# A nanobody interface with a Bacillota DNA ligase

The target is an ATP-dependent DNA ligase from Bacillota, an enzyme that seals breaks in the DNA backbone. The sequence used here may represent a single domain.

Target sequence: MPGARSRDWLKVKRRSEMLAVVVGYTNPTGRPGGLLLGAYRDGRLRYIGRVGSGLSGADLAAIRHHLPSGPCPLAEIPRLRERFGGDPGPVVWVEPLLTVRVSFTEWTEEGRLRDPVVVGFSAEPPEAAVIP

Starting nanobody, 121 residues: QVQLQESGGGLVQPGGSLRLSCAASGRTVSTSPTSWFRQAPGKEREFVAVAFWRIGFTFYADSVQGRFTVSRDDAKNTVYLQMNSLKPEDTAVYYCAIGDLLTNPDYIKYWGQGTQVTVSA

Co-folded model of the target and the binder:
């Protein structure tokens, strides 16, 4: 098998989807940028990762322009360091008002989304975004 | 069931204005985000505007920013798209829409029937 990996990894990759709350964004100039995402567990808003894929420059610009910034809305200030790419740069925290639907491959041991991609903006309220 | 009915389209000269209406039934516009899309001949349906009424924000495509404005009338359960400074490239059938993913047409649950806007000299 060319490029063979363990049996466990050769299964057909499947993606999960969930609702997430936009809690902030990186690179306030908008390029390249990403969204910081949260979801609720036990009534507390927890950080679940950063997503840069699935968003247009116009989407990011509109979020930056329209969502009110403020203090970090998360229950605990997260460690934002990425496995690759290092420091994500300056962070702007926003009021947790907007939800997105995000697809991803799995949860990491640290409780983050692996390979997240935004599917679109959601009509659901923030409290509907819960960690399974 | 949700039904959406657009009106207010027509023929207008460049630089003119039109106001489109989207009357909704089966859903309250004040609690549901509403999107506008348009489709020009030979092109894909594209996002124009969305209103997140619950949080008081609106979001526009770059091509219409500053010229188009969304508003609502809760008593009539109606959303409006005010289109100013119209250009020939705004010529399209305009649709209002409600769905789970409001900027992605593949995830729209309810489309209106559309109203034609034609901008020509």
């Amino acid at each position: 098998m060319p490029g063979a990996r363990s049996r466990d990894w050769l299964k057909v990759k499947r993606r999960s989807e969930m609702l997430a709350v936009v809690v902030g964004y990186t690179n306030p100039t908008g390029r390249p940028g990403g969204l910081l995402l949260g979801a609720y567990r036990d009534g507390r808003l927890r950080y679940i990762g950063r997503v840069g894929s699935g968003l247009s420059g116009a989407d990011l610009a509109a979020i930056r322009h329209h969502l009110p910034s403020g203090p970090c809305p998360l229950a605990e200030i997260p460690r934002l360091r990425e496995r690759f790419g290092g420091d994500p740069g300056p962070v702007v925290w926003v009021e947790p008002l907007l939800t997105v639907r995000v697809s991803f491959t799995e949860w990491t041991e640290e409780g983050r989304l692996r390979d997240p991609v935004v599917v679109g903006f959601s009509a659901e309220p923030p409290e509907a975004a819960v960690i399974p | 069931q949700v039904q959406l009915q657009e009106s207010g389209g027509g023929l207008v000269q460049p630089g003119g204005s039109l106001r489109l209406s989207c009357a909704a039934s089966g859903r309250t516009v004040s609690t549901s985000p509403t999107s506008w899309f348009r489709q020009a001949p030979g092109k894909e349906r594209e996002f124009v505007a969305v209103a997140f009424w619950r949080i008081g924000f609106t979001f526009y495509a770059d091509s219409v920013q500053g010229r188009f404005t969304v508003s609502r009338d809760d008593a009539k359960n109606t959303v409006y798209l005010q289109m100013n400074s119209l250009k020939p490239e705004d010529t399209a059938v305009y649709y209002c829409a409600i769905g789970d993913l409001l900027t992605n047409p593949d995830y729209i649950k309810y489309w209106g029937q559309g109203t034609q806007v034609t901008v020509s000299a």

Numbering runs sequentially along each chain and follows no antibody scheme. The target site comprises a strand from Val117 to Phe121, the following loop through Ser122, Ala123 and Glu124, the nearby Leu97, Leu98 and Arg101, and a helical surface bearing Ala58, Asp59, Ala62 and His66. All structures and binding outcomes here come from computation rather than experiment. Each design adds substitutions to the current lead, the best binder so far, which is initially the starting nanobody.

## CDR2 and its neighbours around the target's Phe121

The first design combines P33A, F52N and T103L. In the current lead, Pro33 rests on the target's Ala123, Phe52 on Leu98 and Phe121, and Thr103 on Phe121. With these substitutions, predicted binding holds steady, and they are not kept. Ala33 and Asn52 only graze the target, Leu103 still meets Phe121, and the binder's Leu102 loses its backbone hydrogen bond to that residue. The more hydrophobic Leu103 may offset these losses.

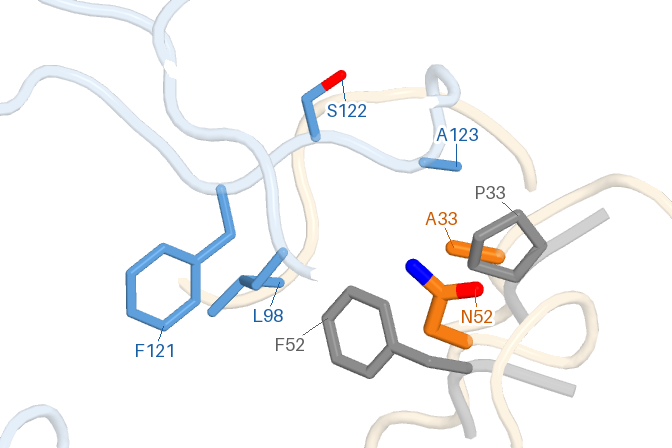
F52N and P33A near the target's Leu98, Phe121 and Ala123, with old side chains gray, new ones orange and target residues blue. Each close-up shows one of several predicted models, with close polar atoms joined by dashes; the text goes by what most predictions agree on, which may be fewer bonds.

The second design carries F52Y, R54L and F59Y. Besides Phe52, this alters Arg54, which hydrogen-bonds to the backbone of the target's Leu97, and Phe59, which lies against its Ala62 and Phe121. Where these substitutions are made, modelled affinity slips. The variant cannot be placed reliably on the target, so contacts offer no explanation. Leucine cannot make the arginine's hydrogen bond, however, and the added hydroxyls may be costly to bury.

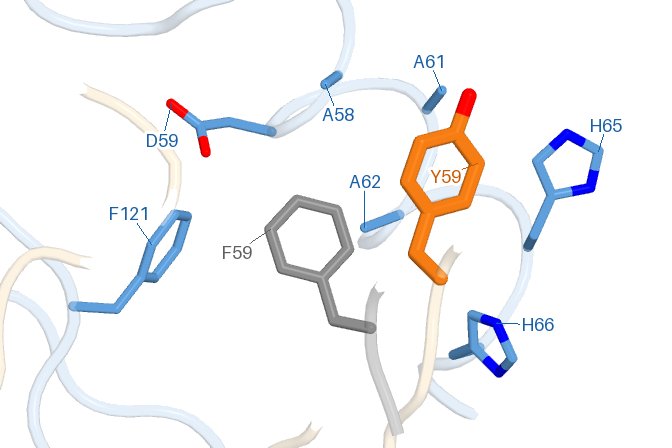
F59Y beside the target's Ala62, His66 and Phe121.

R54L next appears with F57Y and D100W. The binder's Phe57 lies on the target's His66 and Leu67, while Asp100 forms a salt bridge with Arg101 and a backbone hydrogen bond with Ala123, close to the like-charged Glu124. In comparison to the current lead, this design shows a predicted loss of affinity. No dependable complex emerges, but giving up both the salt bridge and the Arg54 hydrogen bond is a plausible cause.

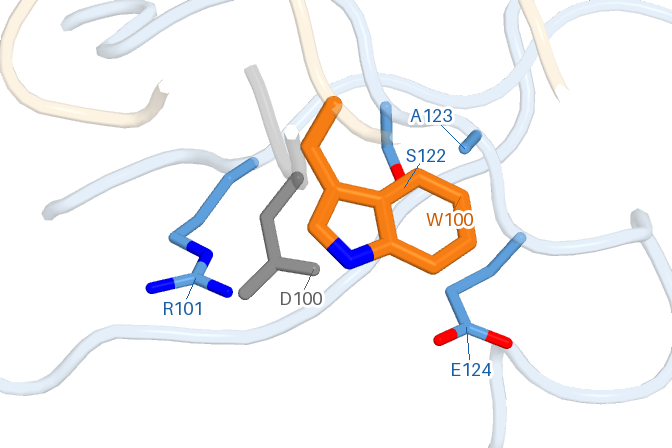
D100W, laid onto the earlier design's pose, near the target's Arg101, Ala123 and Glu124.

P33K and F57Q replace the proline against the target's Ala123 and the ring against its His66 and Leu67. Of the two, the current lead and this variant, the better binder is predicted to be the lead. The variant's placement is uncertain, although long polar side chains may be poor replacements at these largely nonpolar contacts.

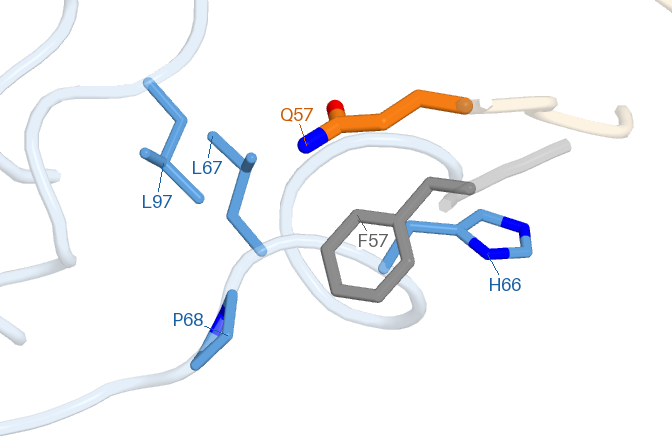
F57Q beside the target's His66, Leu67 and Leu97.

## CDR3 along the strand and CDR2 beside the target's Leu97

The fifth design introduces L101Y, N104V and Y107H. The binder's Leu101 lies across the target's Arg101, Val119, Gly120 and Ser122, while Asn104 skims Val119 and Tyr107 rests against it. With these substitutions, the binder is expected to bind much as before, and the lead is unchanged. Val104 and His107 only brush Val119. Backbone hydrogen bonds from the binder's Asp100 and Leu102 disappear, but Tyr101 gains one to the target's Phe121, which may compensate.

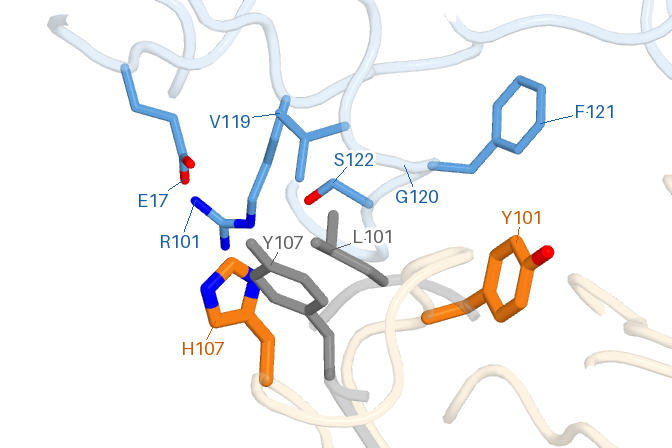
L101Y and Y107H near the target's Arg101, Val119 and Phe121.

F59D, L101R and N104G alter the ring against the target's Ala62 and Phe121, the leucine on the strand, and the asparagine near Val119. With this set, computed binding weakens, and the bound arrangement is unresolved. Charge may be responsible, since aspartate would enter a nonpolar contact and the new arginine would approach the target's own Arg101.

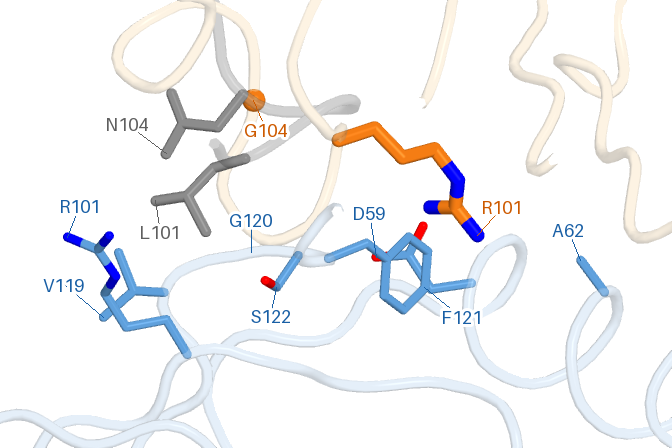
L101R and N104G, laid onto the earlier design's pose, near the target's Arg101, Val119 and Phe121.

R54T, I55N and F59Y revisit CDR2, where Arg54 and Ile55 both engage the target's Leu97 and Phe59 meets its Ala62 and Phe121. Where these substitutions are made, predicted affinity falls. Without a trustworthy structure, a weaker hold on Leu97 is only a conjecture. F59Y has now appeared in two weaker designs, but never alone.

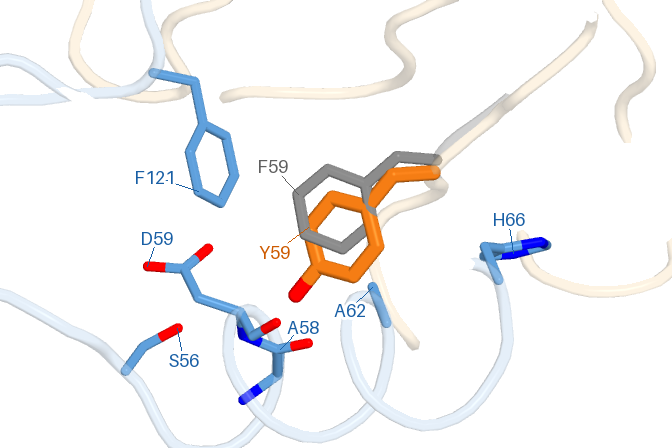
F59Y, laid onto the earlier design's pose, near the target's Asp59, Ala62 and Phe121.

The eighth design joins P33K, G99L and N104S. Pro33 sits against the target's Ala123, while Gly99 and Asn104 make only glancing contact with Ala123 and Val119, respectively. Compared with the current lead, it shows a loss of modelled affinity. Its position on the target is undetermined, though lysine and leucine could crowd the space around Ala123.

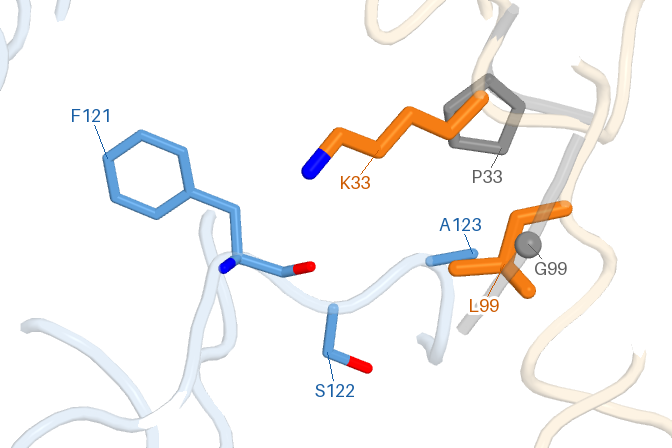
P33K and G99L, laid onto the earlier design's pose, beside the target's Phe121, Ser122 and Ala123.

F52L, I55L and L101V exchange one hydrophobic residue for another at each position. In the current lead, Phe52 contacts the target's Leu98 and Phe121, Ile55 its Leu97, and Leu101 its Arg101, Val119, Gly120 and Ser122. Of the lead and this variant, the better predicted binder is by far the variant, which becomes the current lead.

Leu52 now meets the target's Ala123, Leu55 keeps Leu97, and Val101 retains Arg101, Val119 and Gly120. The binder's Phe59 gains contact with Leu98, and its Asp62 with Ala58. Asp100 loses its backbone bond to Ala123 but also escapes the nearby charge of Glu124. Smaller side chains at 52 and 101 may let the loops settle more comfortably, although no single substitution can be credited.

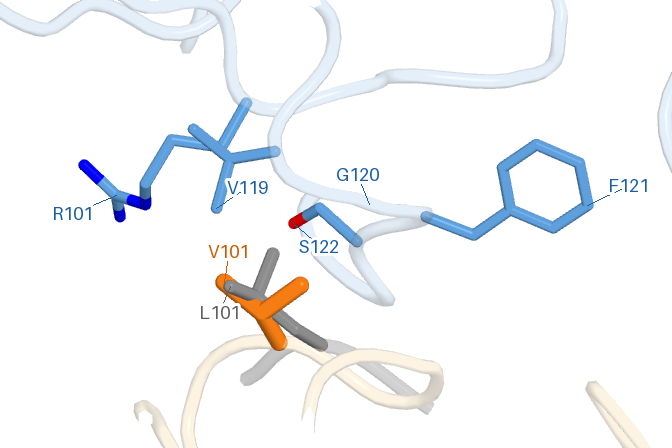
L101V beside the target's Arg101, Val119 and Gly120.

## The helical surface and the flanks of CDR3

The tenth design carries F59A, T103E and Y107K. In the new lead, Phe59 lies among the target's Ala62, Leu98 and Phe121, and Thr103 touches Phe121 and hydrogen-bonds to its backbone. Tyr107 hydrogen-bonds to the target's Glu17 and rests on Arg101 and Val119. With these substitutions, the binder is expected to bind far less avidly.

The nanobody shifts, Ala59 scarcely reaches the target, and Glu103 lies near the target's Asp59. Lys107 forms a salt bridge with Glu17 but loses the tyrosine's other contacts. Lost nonpolar contact and charge repulsion probably outweigh the new ion pair.

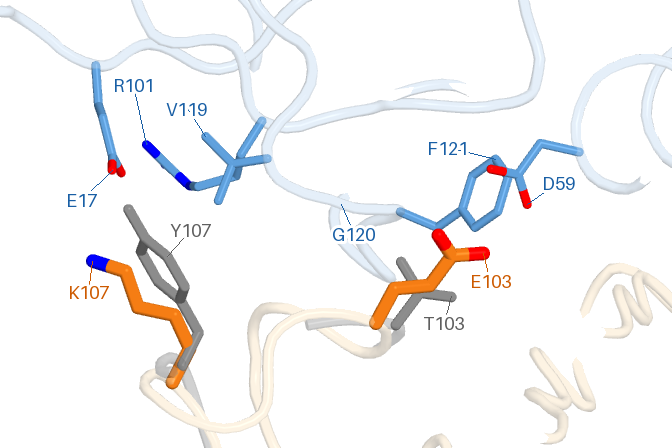
T103E and Y107K near the target's Glu17, Asp59, Val119 and Phe121.

F57I, T58F and L102G follow. Phe57 lies on the target's His66 and Leu67, Thr58 hydrogen-bonds to His66, and Leu102 covers Phe121 to Ala123, with a backbone bond to Phe121. With these substitutions, predicted binding improves, and this design becomes the current lead.

Ile57 keeps contact with His66, whereas Phe58 and Gly102 hardly engage the target. The binder moves, however, bringing Pro33 onto the target's Phe121 and Ser122, and Val50 onto Phe121, while some contacts, including Phe59 with Leu98, lapse. Removing the side chain at 102 may make room for this seating, though the three substitutions are not tested separately.

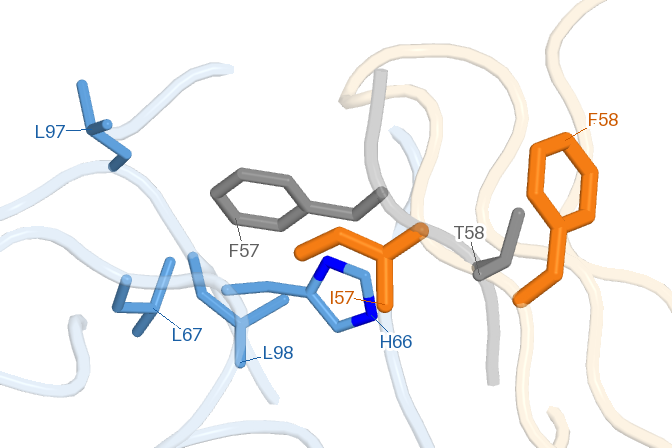
F57I and T58F near the target's His66, Leu67 and Leu97.

## CDR1 and the surroundings of the target's Ala123 loop

P33A and L52I change two residues that now share the target's Phe121, with Pro33 also covering Ser122 and Ala123. Where this pair is introduced, computed affinity drops sharply. Ala33 retains only slight contact, Ile52 meets the target's Leu98 instead, and the binder's Val50 leaves Phe121. Uncovering Phe121 is the likely cost. P33A was part of a neutral design earlier, perhaps because proline then contributed less or the accompanying substitutions compensated.

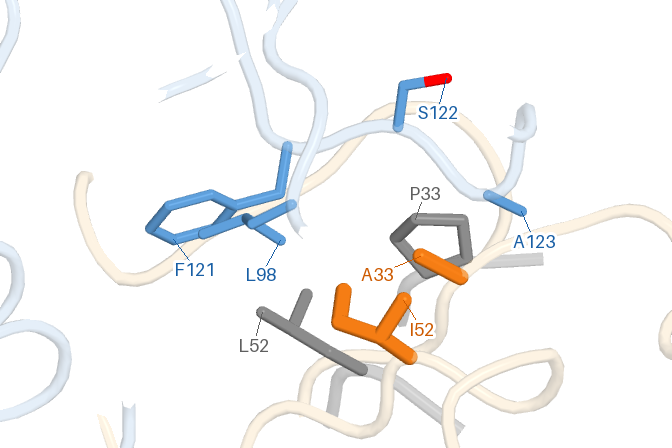
P33A and L52I around the target's Leu98, Phe121 and Ala123.

The next design contains T31I, V101N and Y107V. Thr31 grazes the target's Ala123, Val101 shares a backbone hydrogen bond with Phe121, and Tyr107 lies over Val117 and Val119. In comparison to the current lead, it shows a large predicted loss of affinity. No reliable arrangement is available to explain this. Valine may be too short to replace the tyrosine, and asparagine may suit the nonpolar strand poorly.

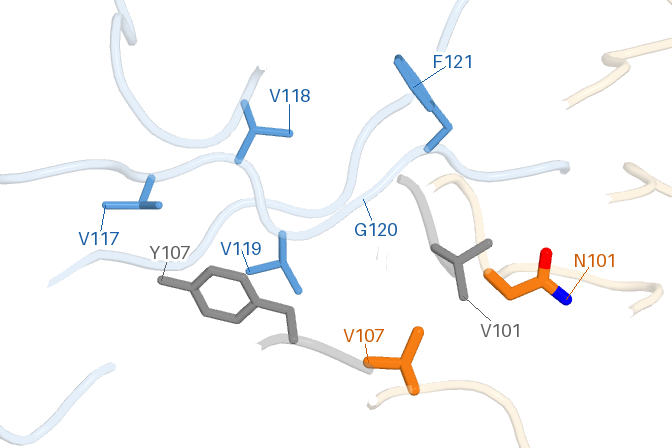
V101N and Y107V along the target's strand from Val117 to Phe121.

T31M and F58R alter residues that only brush the target's Ala123 and His66, respectively. Between the current lead and this variant, the better modelled binder is the variant, and both substitutions are carried forward. Met31 and Arg58 remain just as marginal, so the contacts do not explain the gain. Arginine may simply suit an exposed position better than phenylalanine.

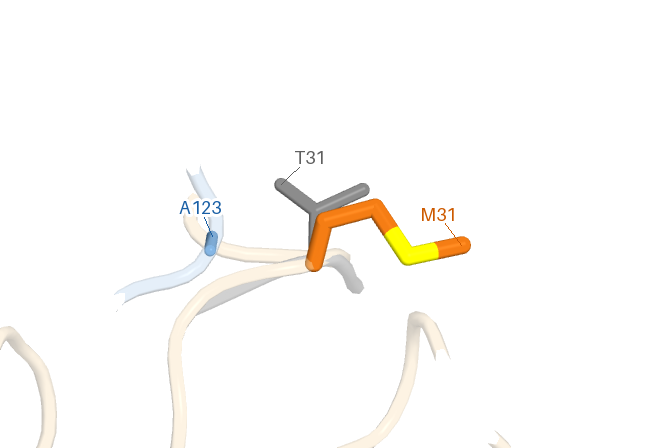
T31M beside the target's Ala123.

L55I and D100G replace the leucine against the target's Leu97 and Leu98 and the aspartate that pairs with its Arg101 and touches Ser122. With these substitutions, the binder is expected to bind much less avidly, and the lead stands. The complex is too uncertain to interpret directly. Isoleucine at 55 was compatible with the starting interface, which casts suspicion on the missing salt bridge and glycine's flexibility without isolating either.

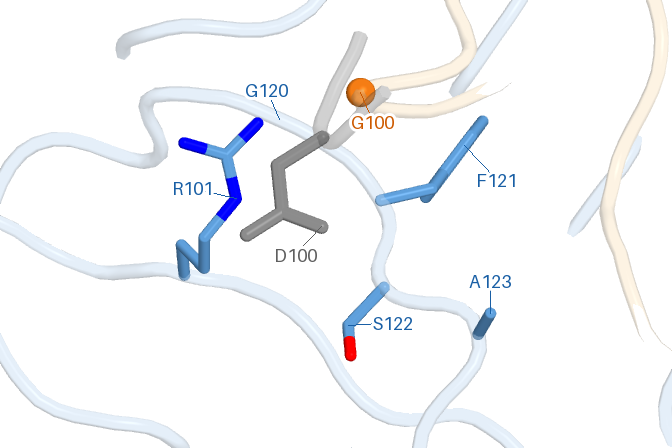
D100G near the target's Arg101, Ser122 and Ala123.

## The assembled interface

The best design is the fourteenth, which is predicted to bind far better than the starting nanobody and has a confidently modelled interface. Relative to the start, it carries T31M, F52L, I55L, F57I, T58R, L101V and L102G.

Final sequence: QVQLQESGGGLVQPGGSLRLSCAASGRTVSMSPTSWFRQAPGKEREFVAVALWRLGIRFYADSVQGRFTVSRDDAKNTVYLQMNSLKPEDTAVYYCAIGDVGTNPDYIKYWGQGTQVTVSA

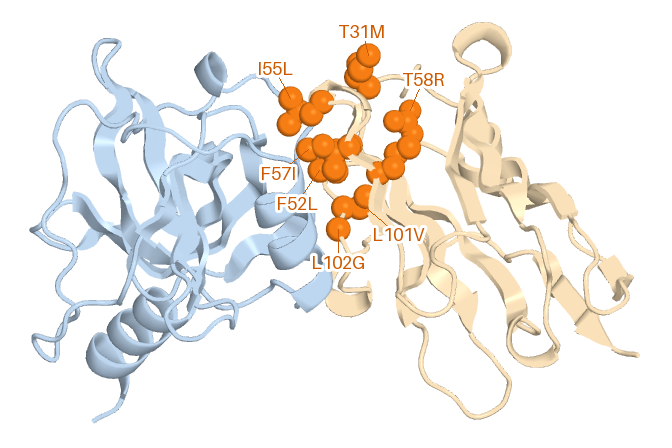
The final complex, with the target pale blue, the binder pale orange and side chains that differ from the start as orange spheres.

The predictions favor a nonpolar enclosure for the target's Phe121, built from proline at binder position 33, leucine at 52 and phenylalanine at 59. Aliphatic residues extend this surface, with Leu55 on the target's Leu97 and Leu98 and Ile57 on His66, while the framework's Phe47 meets Ala58. Along the strand, they favor a compact Val101 whose backbone bonds to Phe121, glycine at 102, and an aromatic Tyr107 over Val117 and Val119.

The favored polar residues have specific partners. The binder's Asp100 pairs with the target's Arg101, Arg54 hydrogen-bonds to the backbone of Leu97, Ala123 and Glu124, and Thr103 bonds to Ser56 and Asp59.

Because every design changes several residues, the cautions apply to combinations. The predictions disfavor designs that strip contact from Phe121, put charged or strongly polar side chains at nonpolar contacts, remove Arg54 or Asp100, or place like charges near the target's Asp59 or Arg101. Their largest gain comes from modest changes of size and shape that keep hydrophobic positions hydrophobic.